Antibody variants against a helical face of dihydroneopterin aldolase

This site on Azospirillum dihydroneopterin aldolase mixes leucines, alanines and glycines with charged side chains, many of them acidic. An antibody has to cover the nonpolar surface without taking water from nearby charges and leaving them unpartnered. All structures and binding outcomes here are model predictions, and experiments might show otherwise.

Target sequence: MDTPSSSPYGTYVIAVRGFVAPFEIGVYAHEHGRRQRLRIDLRLTVRRTAPRFTDDVATVLSYEGLVAALETLSEGPHIQLLESLADRIGDLCLSDPRVVEAEVSIEKPHVFPQIDAAGVTIAYRR

Starting antibody Fv: VH: EVQLVESGGGLVQPGGSLRLSCAASGFTFRHYAMNWVRQAPGKGLEWVGQINDLFLSFTTHYAESVKGRFTISRDDSKNSLYLQMNSLKTEDTAVYYCARLVKFIMLFDYWGQGTTVTVSS VL: DIVMTQTPLSLSVTPGQPASISCKSSQSVQLPYSGTYLNWVLQKPGQSPQRLIYEVSNRASGVPDRFSGSGSGTDFTLKISRVEAEDVGVYYCMQLYDLYTFGQGTKLEIK

Predicted starting complex, target first:
Amino acid sequence: MDTPSSSPYGTYVIAVRGFVAPFEIGVYAHEHGRRQRLRIDLRLTVRRTAPRFTDDVATVLSYEGLVAALETLSEGPHIQLLESLADRIGDLCLSDPRVVEAEVSIEKPHVFPQIDAAGVTIAYRR
Amino acid sequence: EVQLVESGGGLVQPGGSLRLSCAASGFTFRHYAMNWVRQAPGKGLEWVGQINDLFLSFTTHYAESVKGRFTISRDDSKNSLYLQMNSLKTEDTAVYYCARLVKFIMLFDYWGQGTTVTVSS
Amino acid sequence: DIVMTQTPLSLSVTPGQPASISCKSSQSVQLPYSGTYLNWVLQKPGQSPQRLIYEVSNRASGVPDRFSGSGSGTDFTLKISRVEAEDVGVYYCMQLYDLYTFGQGTKLEIK
């Protein structure tokens, strides 16, 4: 059985902020076959496996790898709901066993004239 | 265009060793998990193992049938995937394919042409 | 290991008629928050395997709409609404939830 979030050395947070890319997203017919820009922000809570960091890139999560995964996802098939897209990103983040929580925020800018953006924020736990 | 080309197959005696290669092109290699899948003559497909992408720190996983005998590695500077096969058995006789995994949808979207390994006395 | 069981193992179909292939997994292949990692792979005679269906029901790029997948839990089905000559080959279901495994394969032939 996987150990949940507990670690004798605690956790740390990795953030990706302001990732913007076009996605095929939305429930309406006019949204199919075209791409809309989304802004995605991620906060990953990661288990520490040692009391100190040793200045070794192999011991921490790769920011480059995570951003590349988001880029690849943006090229994927049409998804109707932001919630469904967030679920997929949540599972991706939790695929690394060191990640104990992933907070996924997704926004569509300029959806209505009265607001700057509409979106969802969902926390995914192991 | 994405291309995967396996090489290094051949005839080897039981107990011997062989190293397979898979040359990749048309994509940023370090961003994709890579897999080996084999097919014994007249039989179905069998997953052999995986080496993960940069995000998952190139970790490896193996089918129980090959664990301890086979080692998957990659050289991202050469866009190459490797399978080191040691302590070969006659049941390892197969066509070996490399395949690219798209992690977010868990799809083997591109496969190589395969390279044949024959383990025989 | 998750065992994938296909039925039938061989299928002979008149062109233009439908075909159906069943796949059962020994346990759930559903992720906690998103999809079910059940795929279908086609190997045409003399060729390498190729993608067909991913996450139960999504057609991979270039796959004709006569192919459809369905199912939930441990029971999954691949259907071809009208079989064509180019559809001959061996169809494998595959789980990618844990230590990936394939079904035995279903050989599709034209009568």

Numbering runs sequentially along each chain and follows no antibody scheme. Each variant is made from, and compared with, the best design up to that point, called the parent sequence.

The first edit is light-chain L31A in CDR-L1. The starting antibody cannot be placed reliably on the target, so the leucine's contacts are unknown. Predicted binding is far stronger with alanine, and this variant becomes the parent sequence. The alanine only grazes target D91, which suggests that the benefit comes from removing bulk that hinders the loop's fit.

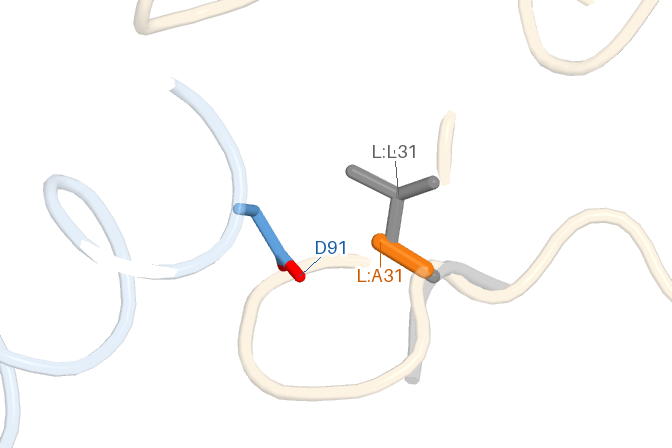
Light-chain L31A is shown near target D91, with the old side chain gray, the new one orange and the target blue. Each close-up shows one of several predicted models, with close polar atoms joined by dashes; some don't hold up in repeat predictions, and the text doesn't count them.

Light-chain A31K puts a long, positive side chain at that glancing contact with target D91. The modelled interaction gets weaker, and alanine stays. Lysine forms no salt bridge with the aspartate, while light-chain Y33 loses its backbone hydrogen bond to it. Small size appears to matter more here than complementary charge.

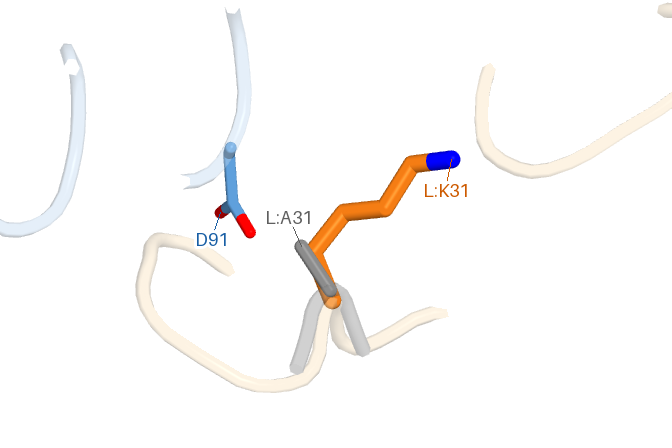
Light-chain A31K is shown beside target D91.

Heavy-chain R30S/L56V comes with light-chain Y33H/Y37G. In the parent sequence, heavy-chain R30 forms a salt bridge with target E64, and heavy-chain L56 rests against target S95 and D96. Light-chain Y33 lies against target D87, D91, L94 and Y124 and hydrogen-bonds to D91 and the R125 backbone, while light-chain Y37 brushes target D91. Predicted affinity is far lower, and the edits are dropped. No reliable pose emerges. Losing the salt bridge and the extensive tyrosine packing could explain this, but the four effects cannot be separated.

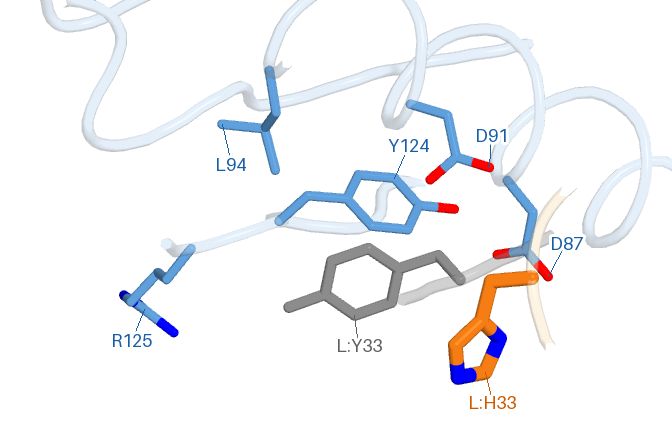
Light-chain Y33H is shown among target D87, D91, L94, Y124 and R125.

In CDR-H3, heavy-chain V102L/F104S replaces a valine with no lasting target contact and a phenylalanine that covers target T72, L73, G76 and P77. This variant is a better predicted binder and is carried forward. The leucine just reaches target T72, and the serine retains the contact with target L73 and a backbone hydrogen bond to R88. With less packing overall, the contacts do not explain the gain.

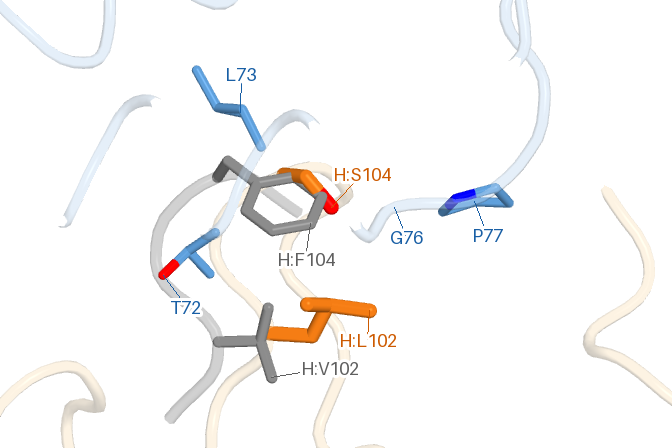
Heavy-chain V102L/F104S is shown with target T72, L73, G76 and P77.

The next variant combines heavy-chain H31K/S104Y with light-chain P32R/Y54M. The heavy-chain histidine and serine touch target A68 and L73, respectively, while the light-chain proline and framework tyrosine skim target D91 and P77. The modelled interaction gets stronger, so all four edits enter the parent sequence. Heavy-chain K31 forms a salt bridge with target E71, and heavy-chain Y104 spreads over target L73, G76, I79, L85 and R88. Light-chain R32 hydrogen-bonds to the target R125 backbone and lies against R126, and light-chain M54 settles on target P77. Heavy-chain R100 also gains a salt bridge with target E75. Broader coverage probably helps, although no single edit can take the credit.

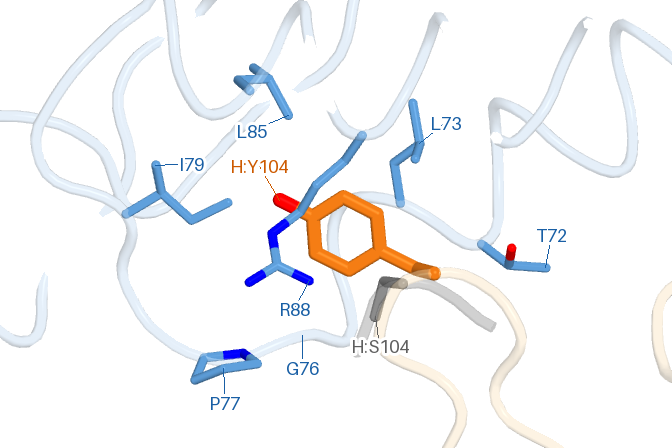
Heavy-chain S104Y is shown with target L73, G76, I79, L85 and R88.

Heavy-chain L102D and light-chain R32K alter a leucine that now leans on target E75 and the arginine at target R125 and R126. The result is a far poorer predicted binder, which is set aside. Its placement is uncertain. Aspartate may be repelled by target E75, and lysine may not reproduce arginine's hydrogen bond, so either edit could be responsible.

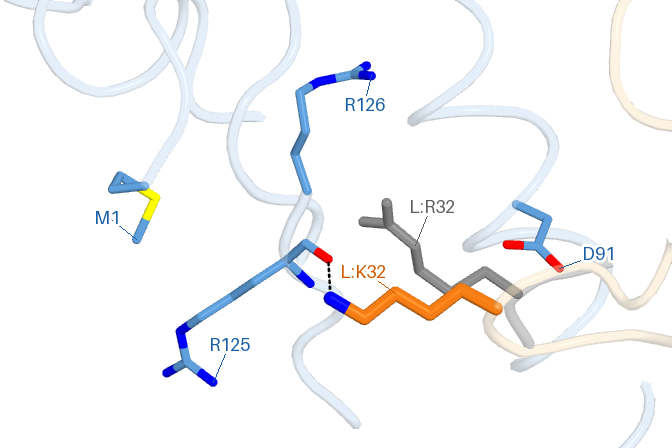
Light-chain R32K is shown near target D91, R125 and R126.

Heavy-chain Y104F removes the hydroxyl from the ring touching target L73, G76, I79, L85 and R88. Predicted affinity is about the same, and tyrosine is retained. Phenylalanine covers the same residues and makes a backbone hydrogen bond to target R88, while heavy-chain K103 picks up target L92. The hydroxyl seems dispensable.

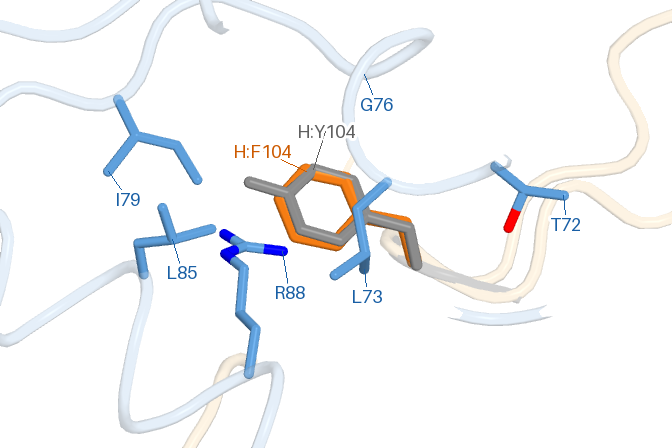
Heavy-chain Y104F is shown against target L73, G76, I79, L85 and R88.

Heavy-chain L54H/F55I/L56Y/Y104F pairs that same edit with changes across CDR-H2. Heavy-chain L54 touches target E64 and G65, and heavy-chain L56 touches target S95 and D96. Between them, the phenylalanine sits among target L61, G65, L66, A69, L92 and D96. Predicted binding is much weaker, and the parent sequence stands. The variant has no dependable pose. Since heavy-chain Y104F is neutral alone, the likely cause is disturbed CDR-H2 packing on this largely nonpolar patch.

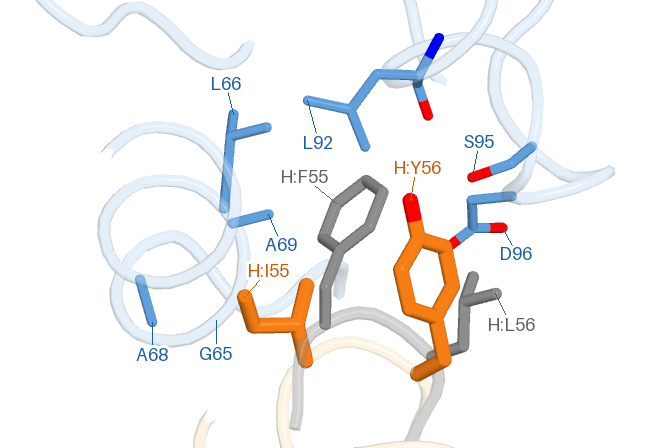
Heavy-chain F55I/L56Y is shown with target G65, L66, A69, L92, S95 and D96.

Heavy-chain L54P changes only the leucine over target E64 and G65. The modelled interaction is essentially unchanged, and leucine stays. Proline keeps a faint contact with target G65, while heavy-chain K31 and Y104 lose packing against target E71 and L73, respectively. The leucine's own contacts probably contribute little.

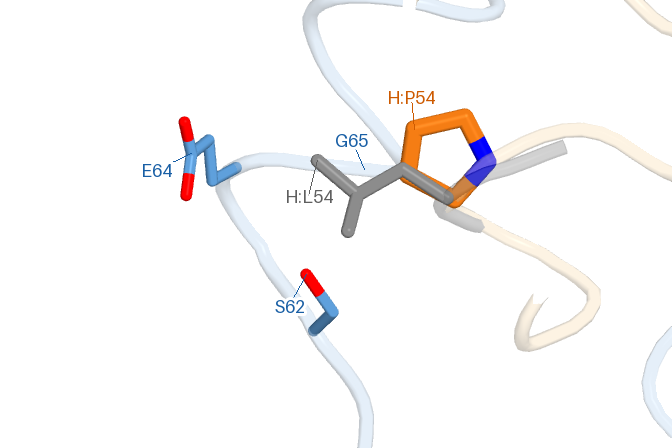
Heavy-chain L54P is shown beside target S62, E64 and G65.

Heavy-chain R30D/K31V/Y104N with light-chain Y33K replaces the salt-bridge partners of target E64 and E71, along with the tyrosines near target L73 and D91. Predicted affinity is much lower, and none of the edits is kept. New contacts cannot be assigned with confidence. An acid facing target E64 and the loss of light-chain ring packing are both plausible contributors.

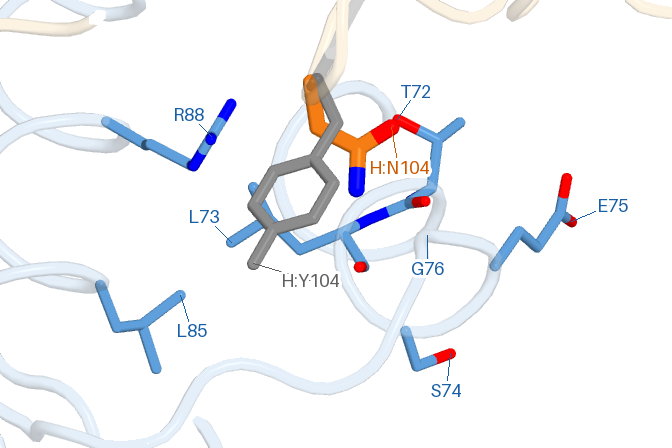
Heavy-chain Y104N is shown with target T72, L73, G76, L85 and R88.

Heavy-chain L54Y/F55Y/R100P/Y104K edits both CDR-H2 residues around target G65, the arginine paired with target E75 and the ring beside target R88. This is a much poorer predicted binder and goes no further. It finds no well-defined position on the target. Possible reasons include a hydroxyl in the nonpolar patch, a proline constraining CDR-H3 and a positive charge near target R88.

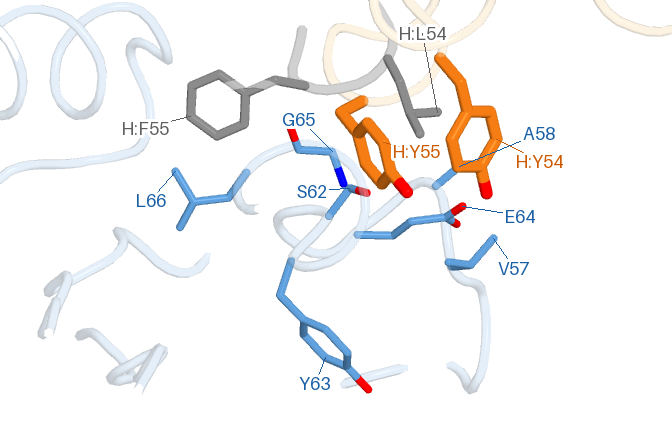
Heavy-chain L54Y/F55Y is shown near target S62, Y63, E64, G65 and L66.

Heavy-chain K31H restores the starting histidine in CDR-H1, replacing a lysine that touches target A68 and T72 and pairs with E71. Predicted binding is stronger, making this the parent sequence. Histidine stays against target A68 and hydrogen-bonds to E64. Heavy-chain L54 gains target S62, and heavy-chain L102 and Y104 gain target T72. The salt bridges to target E71 and E75 disappear, as do the heavy-chain Y32 packing on target T72 and its hydrogen bond to E75. The adjusted fit apparently outweighs those losses, so an edit inherited from a favorable group can be worth retesting alone.

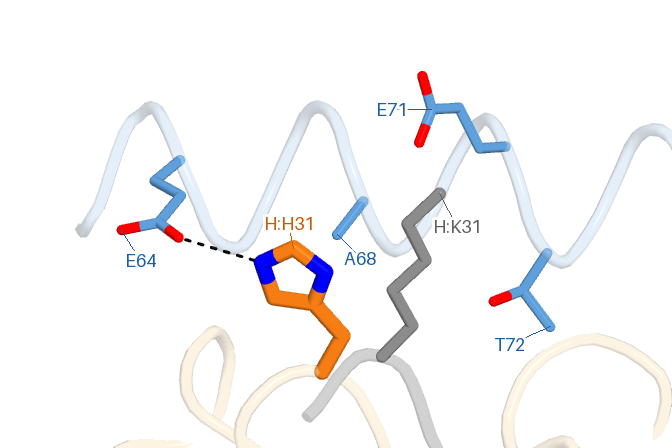
Heavy-chain K31H is shown with target E64, A68, E71 and T72.

Heavy-chain L102Q/I105F is combined with light-chain A31N/Y33V. The heavy-chain leucine touches target T72, and the isoleucine touches target L73 and G76. Both light-chain residues meet target D91, with the tyrosine extending to L94 and Y124. The modelled interaction gets far weaker, leaving the parent sequence in place. There is no trustworthy pose to inspect. Enlarging light-chain position 31 and removing the nearby ring echo earlier setbacks, though the CDR-H3 edits may also contribute.

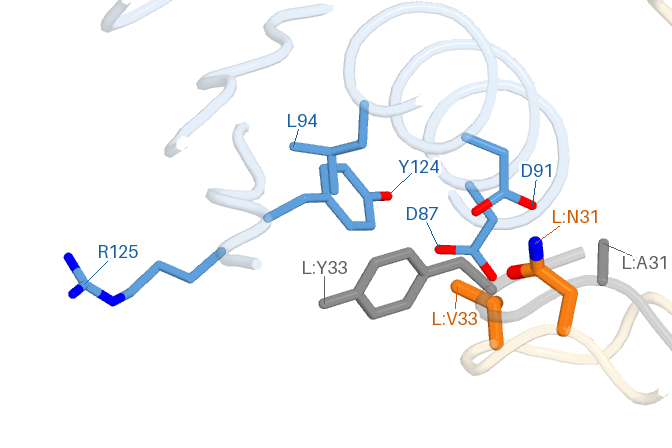
Light-chain A31N/Y33V is shown among target D87, D91, L94, Y124 and R125.

Heavy-chain R30S/L54V/F55I with light-chain E55M removes the salt-bridge partners of target E64 and R88 and shrinks the side chains lying along target L61, S62, G65 and L66. Predicted binding is far weaker, and the variant is discarded. Its binding geometry is unresolved, perhaps because charge pairing and nonpolar packing suffer together.

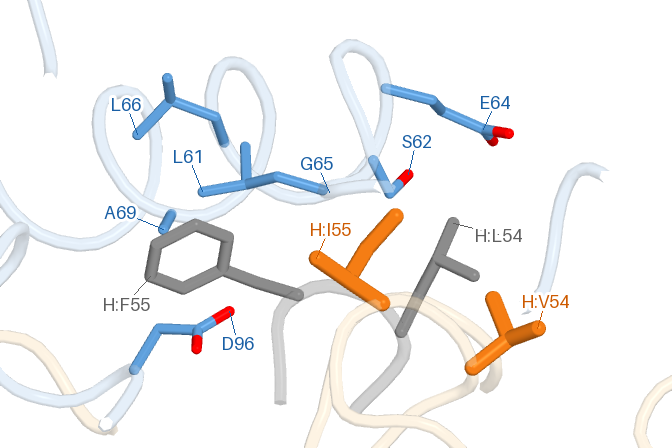
Heavy-chain L54V/F55I is shown with target L61, S62, E64, G65 and L66.

Heavy-chain R30N alone swaps the arginine paired with target E64 for a shorter, neutral amide. Predicted affinity is lower, so arginine remains. Asparagine makes no lasting target contact, and heavy-chain H31 loses its hydrogen bond to target E64. Other contacts shift, and heavy-chain Y32 regains target T72 and E75 without making up the difference. The arginine's reach and charge both seem useful.

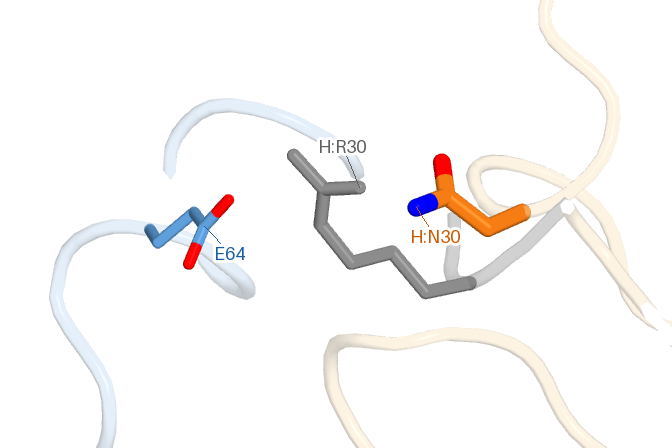
Heavy-chain R30N is shown beside target E64.

Heavy-chain Y32D replaces a CDR-H1 tyrosine that only brushes target T72. Predicted binding is about level, and the edit is not adopted. Aspartate makes the same slight contact, suggesting a peripheral position that tolerates different chemistry.

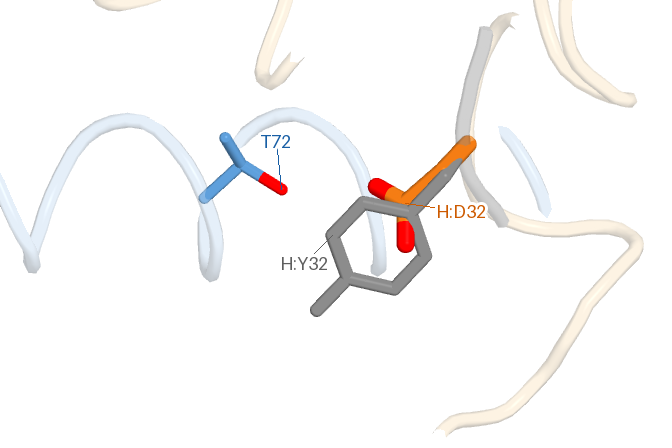
Heavy-chain Y32D is shown near target T72.

Heavy-chain H31R/F55I changes the histidine at target E64 and A68 and the phenylalanine among target L61, G65, L66, L92 and D96. The modelled interaction gets much weaker, and the parent sequence is kept. No convincing pose remains. Arginine may share lysine's disadvantage at this position, and branched isoleucine may fill the patch less well than a flat ring.

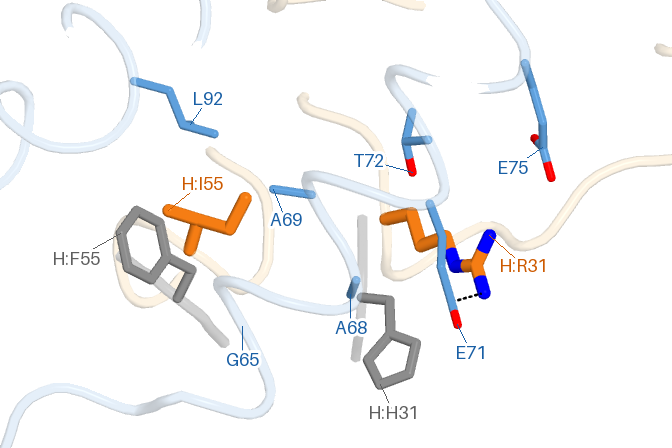
Heavy-chain H31R/F55I is shown with target G65, A68, A69, E71 and L92.

The best design overall is the variant produced by heavy-chain K31H. It differs from the start by heavy-chain V102L/F104Y and light-chain L31A/P32R/Y54M, and it is a far better predicted binder with a confidently modelled interface.

Final sequence: VH: EVQLVESGGGLVQPGGSLRLSCAASGFTFRHYAMNWVRQAPGKGLEWVGQINDLFLSFTTHYAESVKGRFTISRDDSKNSLYLQMNSLKTEDTAVYYCARLLKYIMLFDYWGQGTTVTVSS VL: DIVMTQTPLSLSVTPGQPASISCKSSQSVQARYSGTYLNWVLQKPGQSPQRLIMEVSNRASGVPDRFSGSGSGTDFTLKISRVEAEDVGVYYCMQLYDLYTFGQGTKLEIK

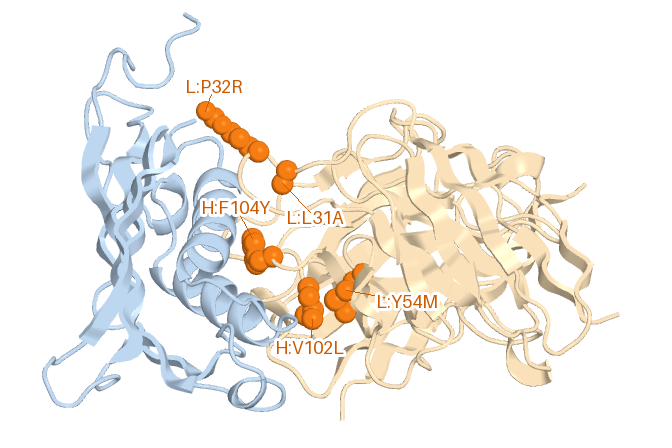
The final complex is shown with the target pale blue, the antibody pale orange and the side chains that differ from the start as orange spheres.

The predictions favor a small residue at light-chain position 31, with heavy-chain R30 and H31 offering a salt bridge and a hydrogen bond to target E64. Single edits support these choices. They also favor aromatic packing by heavy-chain F55 on target L61, L66 and L92, and by light-chain Y33 near target D91, L94 and Y124. Every replacement of either ring accompanies much weaker predicted binding, although always alongside other edits.

The modelled interface is completed by largely nonpolar side chains, with heavy-chain L56 at target S95 and D96, heavy-chain L102, Y104 and I105 around target T72 and L73, and light-chain M54 at target P77. Light-chain R32, S34 and E55 supply polar partners for the target R125 backbone, D91 and R88, respectively. Heavy-chain Y32D, L54P and Y104F are each tolerated. The predictions argue against bulk at light-chain position 31, against removing the partners of target E64 and, less certainly, against an acid at heavy-chain position 102. They favor an added salt bridge only where the surrounding fit survives.